Biochemist: The target is a STAS domain-containing protein, or possibly one domain of it: MNQVRAQTRRQGDTAIIFVEGYLSGHSAGPLEDAFQEARGAEKILVVFREGDFLNSAGLAVLFDLILSAKEQGKGARIVEPSPHFRKVFRIMGLTEDIEIFETEEAALQGW

The starting design is an 87-residue minibinder: DEFSEDEEEEAKRVLRALRKALETLIAVVIQFDEGASAEYLFETLQAVYDFLERFKKHKNPRVRRLVKHLLKKLDKIRKYIEEQEQQ

Co-folded model of the target and the binder:
Amino acid sequence: MNQVRAQTRRQGDTAIIFVEGYLSGHSAGPLEDAFQEARGAEKILVVFREGDFLNSAGLAVLFDLILSAKEQGKGARIVEPSPHFRKVFRIMGLTEDIEIFETEEAALQGW
Amino acid sequence: DEFSEDEEEEAKRVLRALRKALETLIAVVIQFDEGASAEYLFETLQAVYDFLERFKKHKNPRVRRLVKHLLKKLDKIRKYIEEQEQQ
């Protein structure tokens, strides 16, 4: 069955969450755990890799987690290399709620 | 905001249903890109709209905020599909 991994690294005030694998509603537990582990940070950067898979249920979990973090006053950014993933975010209007970058380096500028 | 246990459980059920509505909205976008009929997708969007409207004035403010956000997302998706169909 599909698995997702999420590892958290701290860099100053930022928690960087590296996501690998297949993100679905059934496999979202590690992402939820990573956000909980990052609860002390002021800024959250979620990094996806080329080749990661996601479905609508996984995206819904991600959006819920991001919205919750923003309600807590945290900054939130995403590194998303896939054009398809970015297109879905743009159509959904998520880009009004969160900034999306092509690279981790770009996403950390000013942070 | 003080709520009884029954009210808290009801709000949790509504919030879970709203997450399913969000999932459905995302699926509409994906299905459109895969070539699904715009007419079918508009029917799906209408069903989600009718569902969201039921909770627009829910007593729990977290529910109301999420409904408001989902209605905005729905509107953006509908407009996107309409624009693509007019080309």

How does it sit on the target?

Structural biologist: All structures and binding effects here are inferred by computation, not observed. The binder uses its first and third helices. On the first, L22, I26 and V29 cover a largely nonpolar target surface that includes A60, F63, V88 and M92, flanked by salt bridges from R19 and D33. On the third, R65, K73 and K76 pair with target E71, D97 and E96, while I77 and Y80 rest against target M92 and I91.

Biochemist: What happens with R to N at position 19, together with K to L at position 76?

Structural biologist: Binder R19 lies against target V61 and pairs with D64, while K76 touches target G93 and pairs with E96. Predicted binding is weaker than for the reference, meaning the best design so far, so the starting design stays. Both new side chains only graze the target. The lost salt bridges probably matter, though this step cannot apportion the cost.

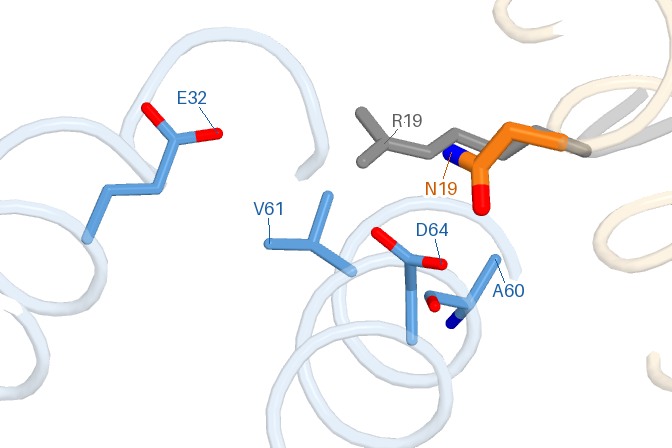
R to N at binder position 19, with the old side chain gray, the new one orange, and target E32, A60, V61 and D64 blue. In every panel, a dashed line is a polar contact in that particular model; a bond that most other predictions lack is treated as absent in the text.

Biochemist: And D to Y at position 33?

Structural biologist: D33, on the first helix, forms a salt bridge with target K87. The mutation is computed to be unfavorable and is dropped. Tyrosine lies against target H84 and K87, and its bulky ring may suit this polar edge less well than a smaller side chain.

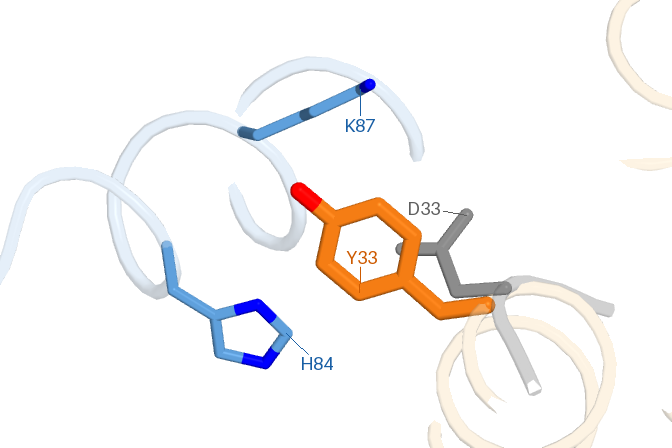
D to Y at position 33, beside target H84 and K87.

Biochemist: What about I to L at position 26 with K to H at position 76?

Structural biologist: I26 sits centrally, among target S56, L59, A60, F63 and M92, and K76 pairs with target E96. Predicted binding is about the same, so the reference stands. Leucine meets the same neighbors as isoleucine. Histidine gives up the salt bridge but hydrogen-bonds to the backbone of target I91 and touches M92 and G93, while binder D33 gains a hydrogen bond to target H84. These changes may offset one another.

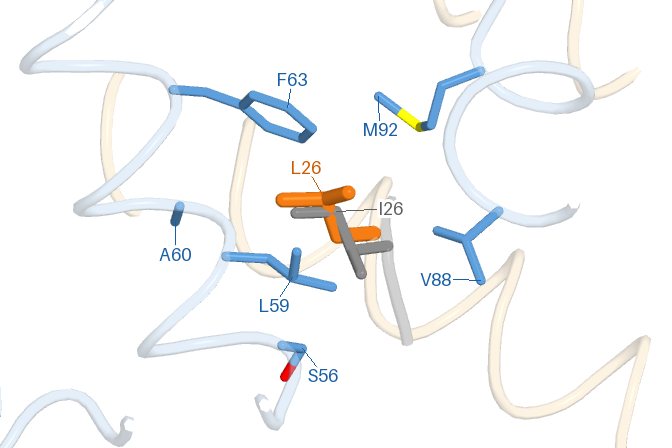
I to L at position 26, among target S56, L59, A60, F63, V88 and M92.

Biochemist: How does K to E at position 73 fare?

Structural biologist: K73, on the third helix, lies on target M92, hydrogen-bonds to the G93 backbone and pairs with D97. The mutation is predicted to be very harmful and is discarded. The binder can no longer be placed reliably, so its new contacts are unknown. Glutamate would probably repel target D97, and it cannot donate that hydrogen bond.

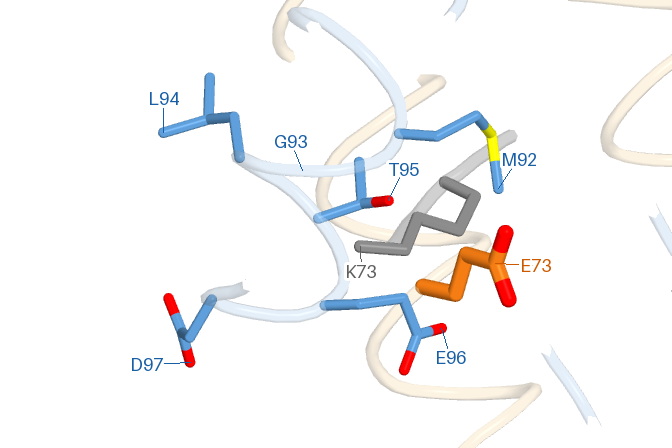
K to E at position 73, near target M92, G93, E96 and D97.

Biochemist: What does L to N at position 22 do?

Structural biologist: L22 rests against target A60 and F63. Predicted binding is far weaker, and leucine stays. No dependable arrangement of the complex emerges, but a likely explanation is that a polar amide is costly to bury against a nonpolar surface.

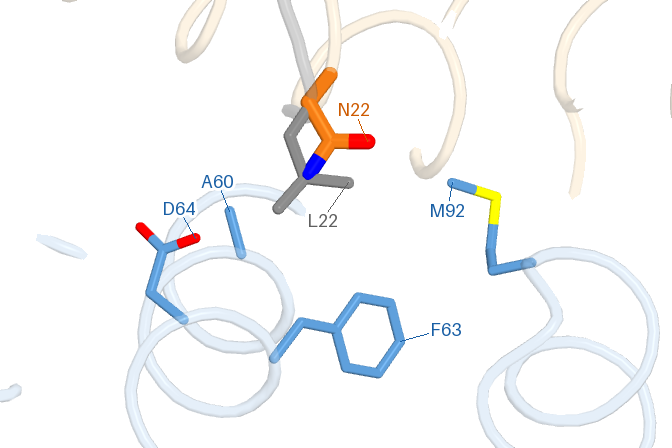
L to N at position 22, near target A60, F63, D64 and M92.

Biochemist: And E to Y at position 23 with V to M at position 29?

Structural biologist: E23 touches target S56 and A57, and V29 nestles among target V88, I91 and M92. The pair is computed to be strongly unfavorable and is not kept. How this variant sits is uncertain. Both replacements are larger and might crowd the first helix away from the target, but either or both could be responsible.

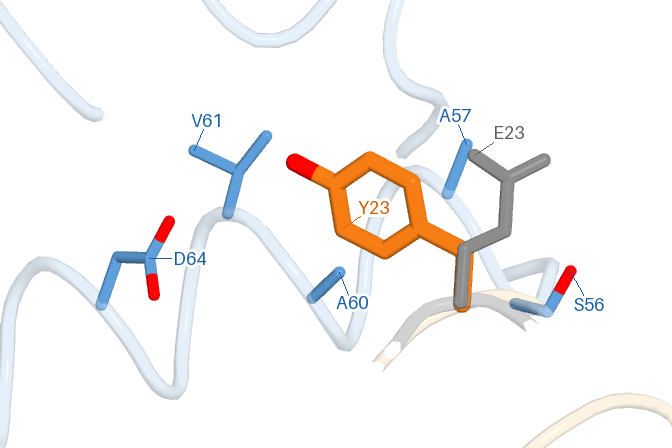
E to Y at position 23, with the variant laid onto the earlier design's pose, near target S56, A57, A60, V61 and D64.

Biochemist: What about Y to M at position 80?

Structural biologist: Y80, on the third helix, leans on target I91. Predicted binding is weaker, so tyrosine remains. Methionine touches the same residue, so the contacts alone do not explain the loss. Perhaps a rigid ring covers that spot better than a flexible chain.

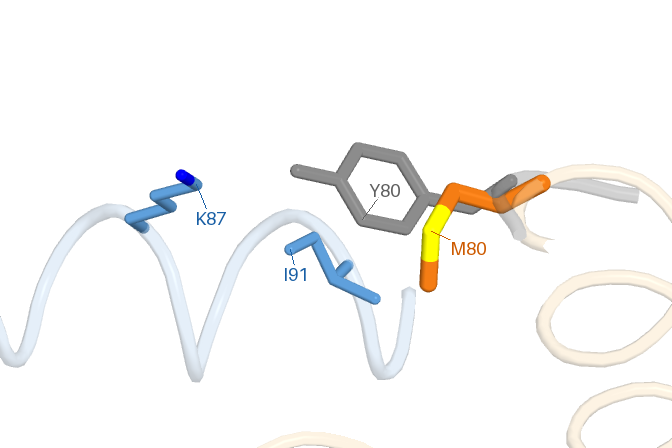
Y to M at position 80, beside target K87 and I91.

Biochemist: How does H to F at position 69 turn out?

Structural biologist: H69, also on the third helix, has no consistent contact with the target. The mutation is predicted to be helpful, and this design becomes the reference. Phenylalanine settles against target F63 and L67. Its ring is more hydrophobic than histidine's and probably extends the buried nonpolar surface.

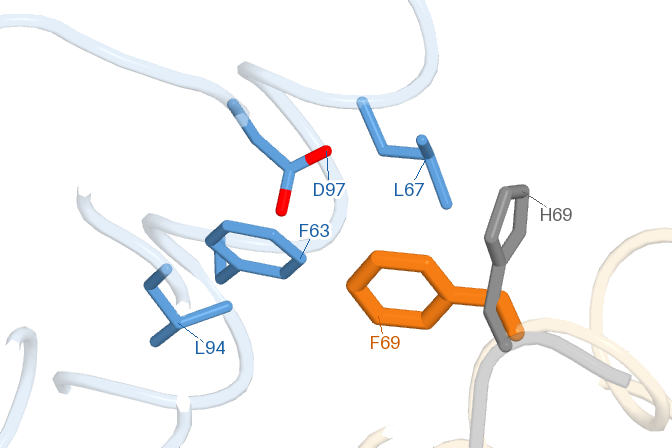
H to F at position 69, near target F63, L67, L94 and D97.

Biochemist: What does E to Y at position 23 do alone?

Structural biologist: E23 still touches target S56 and A57. Against the new reference, the mutation is computed to be unfavorable and is dropped. Tyrosine contacts target A57 and A60 and leaves S56, whose polar surroundings may suit glutamate better. The loss is milder than when methionine at position 29 came with it, suggesting that methionine added harm, although the references differ.

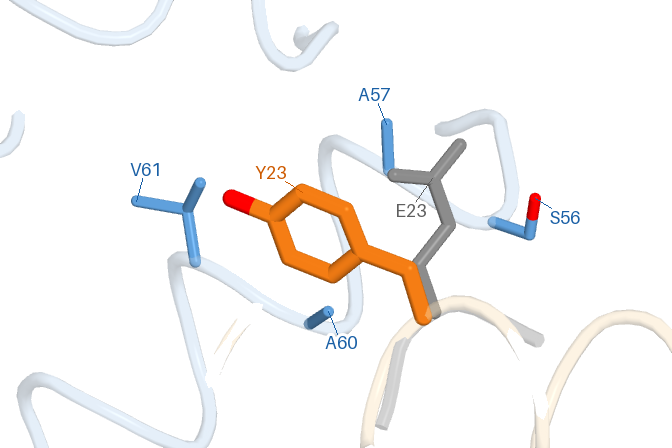
E to Y at position 23, beside target S56, A57, A60 and V61.

Biochemist: And D to Q at position 33?

Structural biologist: D33 lies against target K87 and pairs with its charge. This step is predicted to be harmless but brings no gain, so aspartate stays. Glutamine touches target I91 instead. The salt bridge therefore seems dispensable, which points to tyrosine's bulk or shape as the earlier problem here.

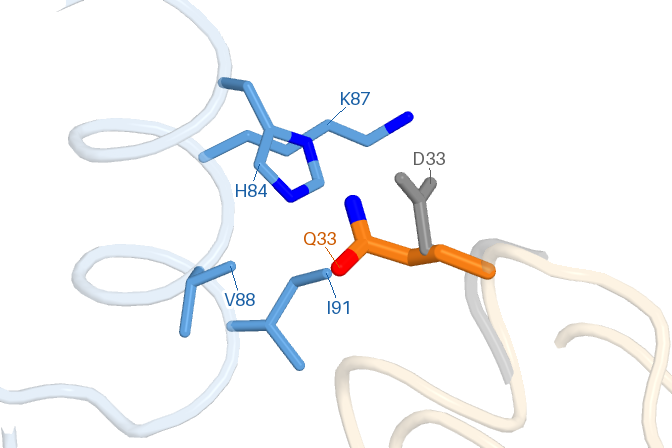
D to Q at position 33, near target H84, K87, V88 and I91.

Biochemist: What happens with K to Q at position 73?

Structural biologist: In this reference, K73 touches target M92 and L94, bonds to the G93 backbone and pairs with D97. Predicted binding is weaker, and lysine is retained. Glutamine only brushes target M92 and G93, although binder I26 gains contact with target F63. A neutral residue appears to cost less than the acidic one did, consistent with a preference for positive charge.

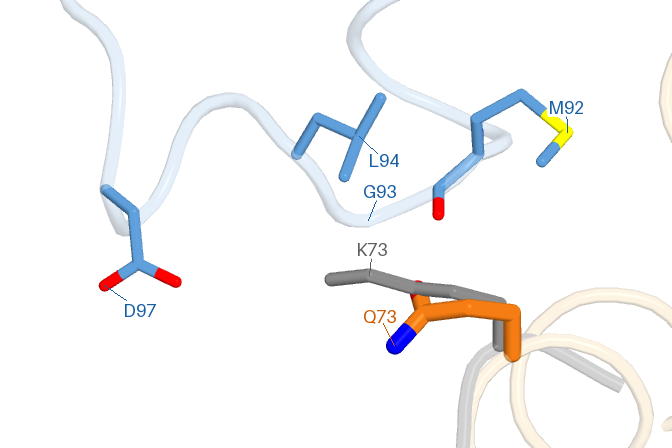
K to Q at position 73, beside target M92, G93, L94 and D97.

Biochemist: What about E to Q at position 23 with F to S at position 69?

Structural biologist: E23 meets target S56 and A57, and F69 covers target F63 and L67. Together the mutations are predicted to be harmful, so neither is carried forward. Glutamine keeps only target A57, serine makes no lasting contact, and binder K73 loses its hydrogen bond to target G93. Removing the ring is a plausible cause, given its earlier benefit, but glutamine may contribute.

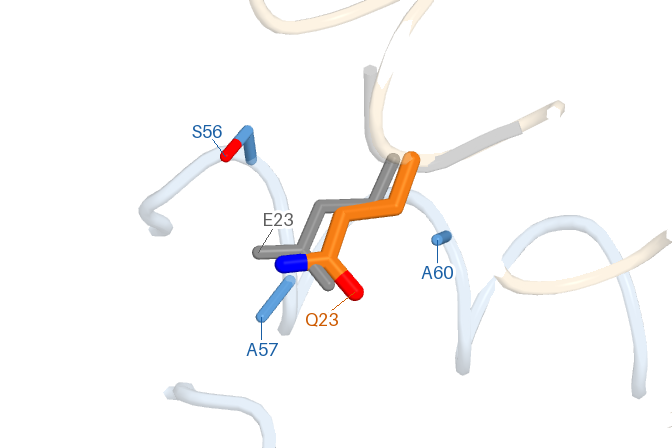
E to Q at position 23, beside target S56, A57 and A60.

Biochemist: How about L to R at position 66 with K to R at position 72?

Structural biologist: Both are on the third helix, where L66 just grazes target L67 and K72 has no stable partner on the target. Predicted binding is stronger, and both enter the reference. R66 lies along target L67 and forms salt bridges with D64 and E71. R72 pairs with target D97, and binder R19 gains contact with target A60. Arginine's reach and charge probably suit these acidic residues, though this step alone credits neither mutation.

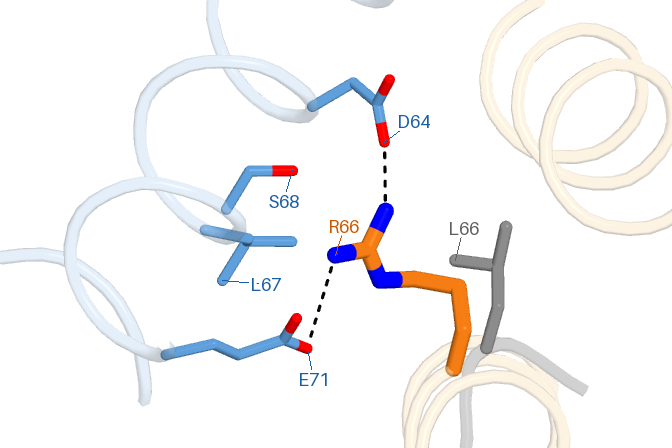
L to R at position 66, near target D64, L67, S68 and E71.

Biochemist: And L to K at position 25?

Structural biologist: L25, on the first helix, makes only glancing contact with target M92. The mutation is computed to be unfavorable, so leucine stays. The new lysine rests on M92, while binder K73 loses both its packing and its backbone hydrogen bond with that target residue. Binder K73 now leans on target G93, and binder R66 bonds to target S68, apparently without compensating. The added charge may disturb the binder's hold around K73.

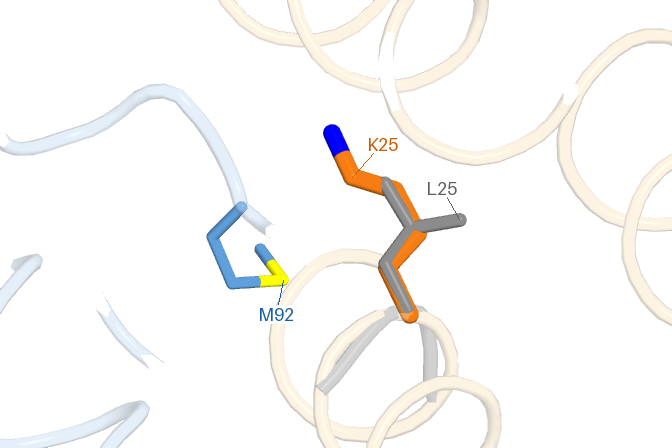
L to K at position 25, beside target M92.

Biochemist: What does V to T at position 29 do?

Structural biologist: V29 sits among target V88, I91 and M92. The mutation is computed to be favorable and joins the reference. Threonine keeps those neighbors, and binder I30 now reaches target V88. Threonine has nearly valine's shape, with a hydroxyl replacing a methyl, so a subtle adjustment in packing may be responsible. The contacts show no specific role for the hydroxyl.

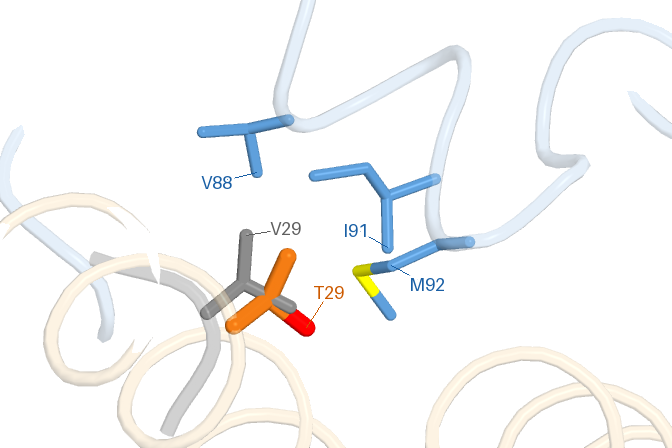
V to T at position 29, among target V88, I91 and M92.

Biochemist: How does K to R at position 73 fare?

Structural biologist: K73 now hydrogen-bonds to the backbones of target M92 and G93, lies on M92 and pairs with D97. Predicted binding is essentially unchanged, and the reference keeps lysine. Arginine preserves all of this, adding contact with target L94 and a salt bridge to E96. A long, positive hydrogen-bond donor seems to be what matters, and the extra contacts bring no evident benefit.

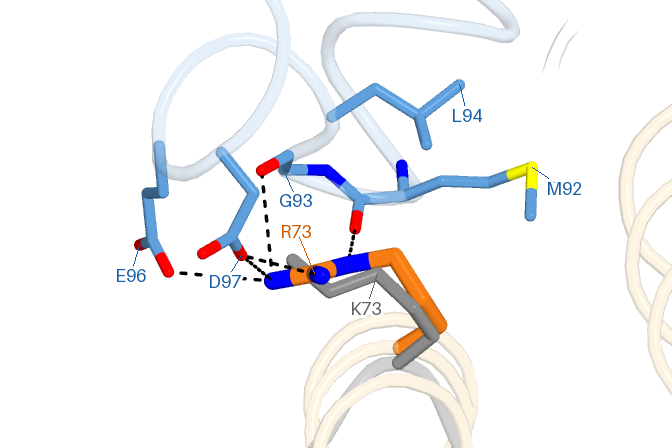
K to R at position 73, near target M92, G93, L94, E96 and D97.

Biochemist: And R to A at position 72?

Structural biologist: R72 pairs with target D97. The mutation is predicted to be harmless, with no gain, so arginine stays. Alanine makes no sustained contact, and the salt bridge between binder R65 and target E71 also disappears. Neither pairing seems essential, which suggests that R66 supplied most of the benefit when the two arginines arrived together.

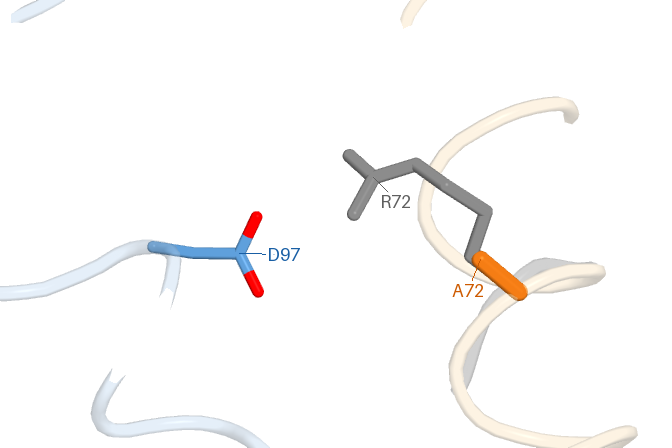
R to A at position 72, beside target D97.

Biochemist: What about I to Y at position 26?

Structural biologist: I26 is surrounded by target S56, L59, A60, F63 and M92. Predicted binding is weaker, and isoleucine remains. Tyrosine trades target A60 and F63 for F85 and V88. Binder R62 gains a hydrogen bond to target S68, but binder K73 loses its packing and hydrogen bond with target M92. The ring is probably too large to fit without unsettling its neighbors.

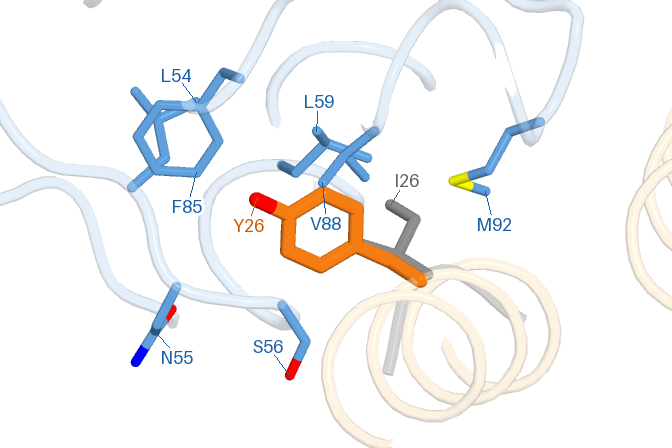
I to Y at position 26, among target S56, L59, F85, V88 and M92.

Biochemist: Which design is best overall?

Structural biologist: It carries V to T at position 29, L to R at position 66, H to F at position 69 and K to R at position 72. Its predicted binding is far stronger than the starting design's, and its interface is modelled with confidence, with binder F69 now against target L67, L94 and D97.

Its sequence is: DEFSEDEEEEAKRVLRALRKALETLIAVTIQFDEGASAEYLFETLQAVYDFLERFKKHKNPRVRRRVKFLLRKLDKIRKYIEEQEQQ

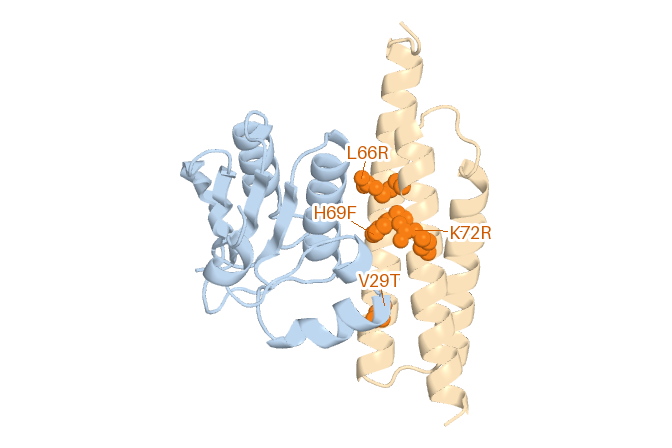
The final complex, with the target pale blue, the binder pale orange and side chains that differ from the start as orange spheres.

Biochemist: So what does this target want from a binder?

Structural biologist: The predictions favor a snug, mostly nonpolar center. On the binder's first helix, that means leucine at 22, isoleucine or perhaps leucine at 26, and a small branched residue at 29, preferably threonine. On the third, they favor phenylalanine at 69 near target L67 and tyrosine at 80 over target I91.

Around that center, they favor well-placed positive charge: lysine or arginine at 73 to engage target D97 and the backbone of M92 and G93, arginine at 66 for target D64 and E71, and possibly arginine at 19. The salt bridges from binder positions 33 and 72 appear optional. They disfavor removing or especially reversing the charge at 73, a polar amide at 22, lysine at 25, tyrosine at 23, 26 or 33, and probably a longer side chain at 29.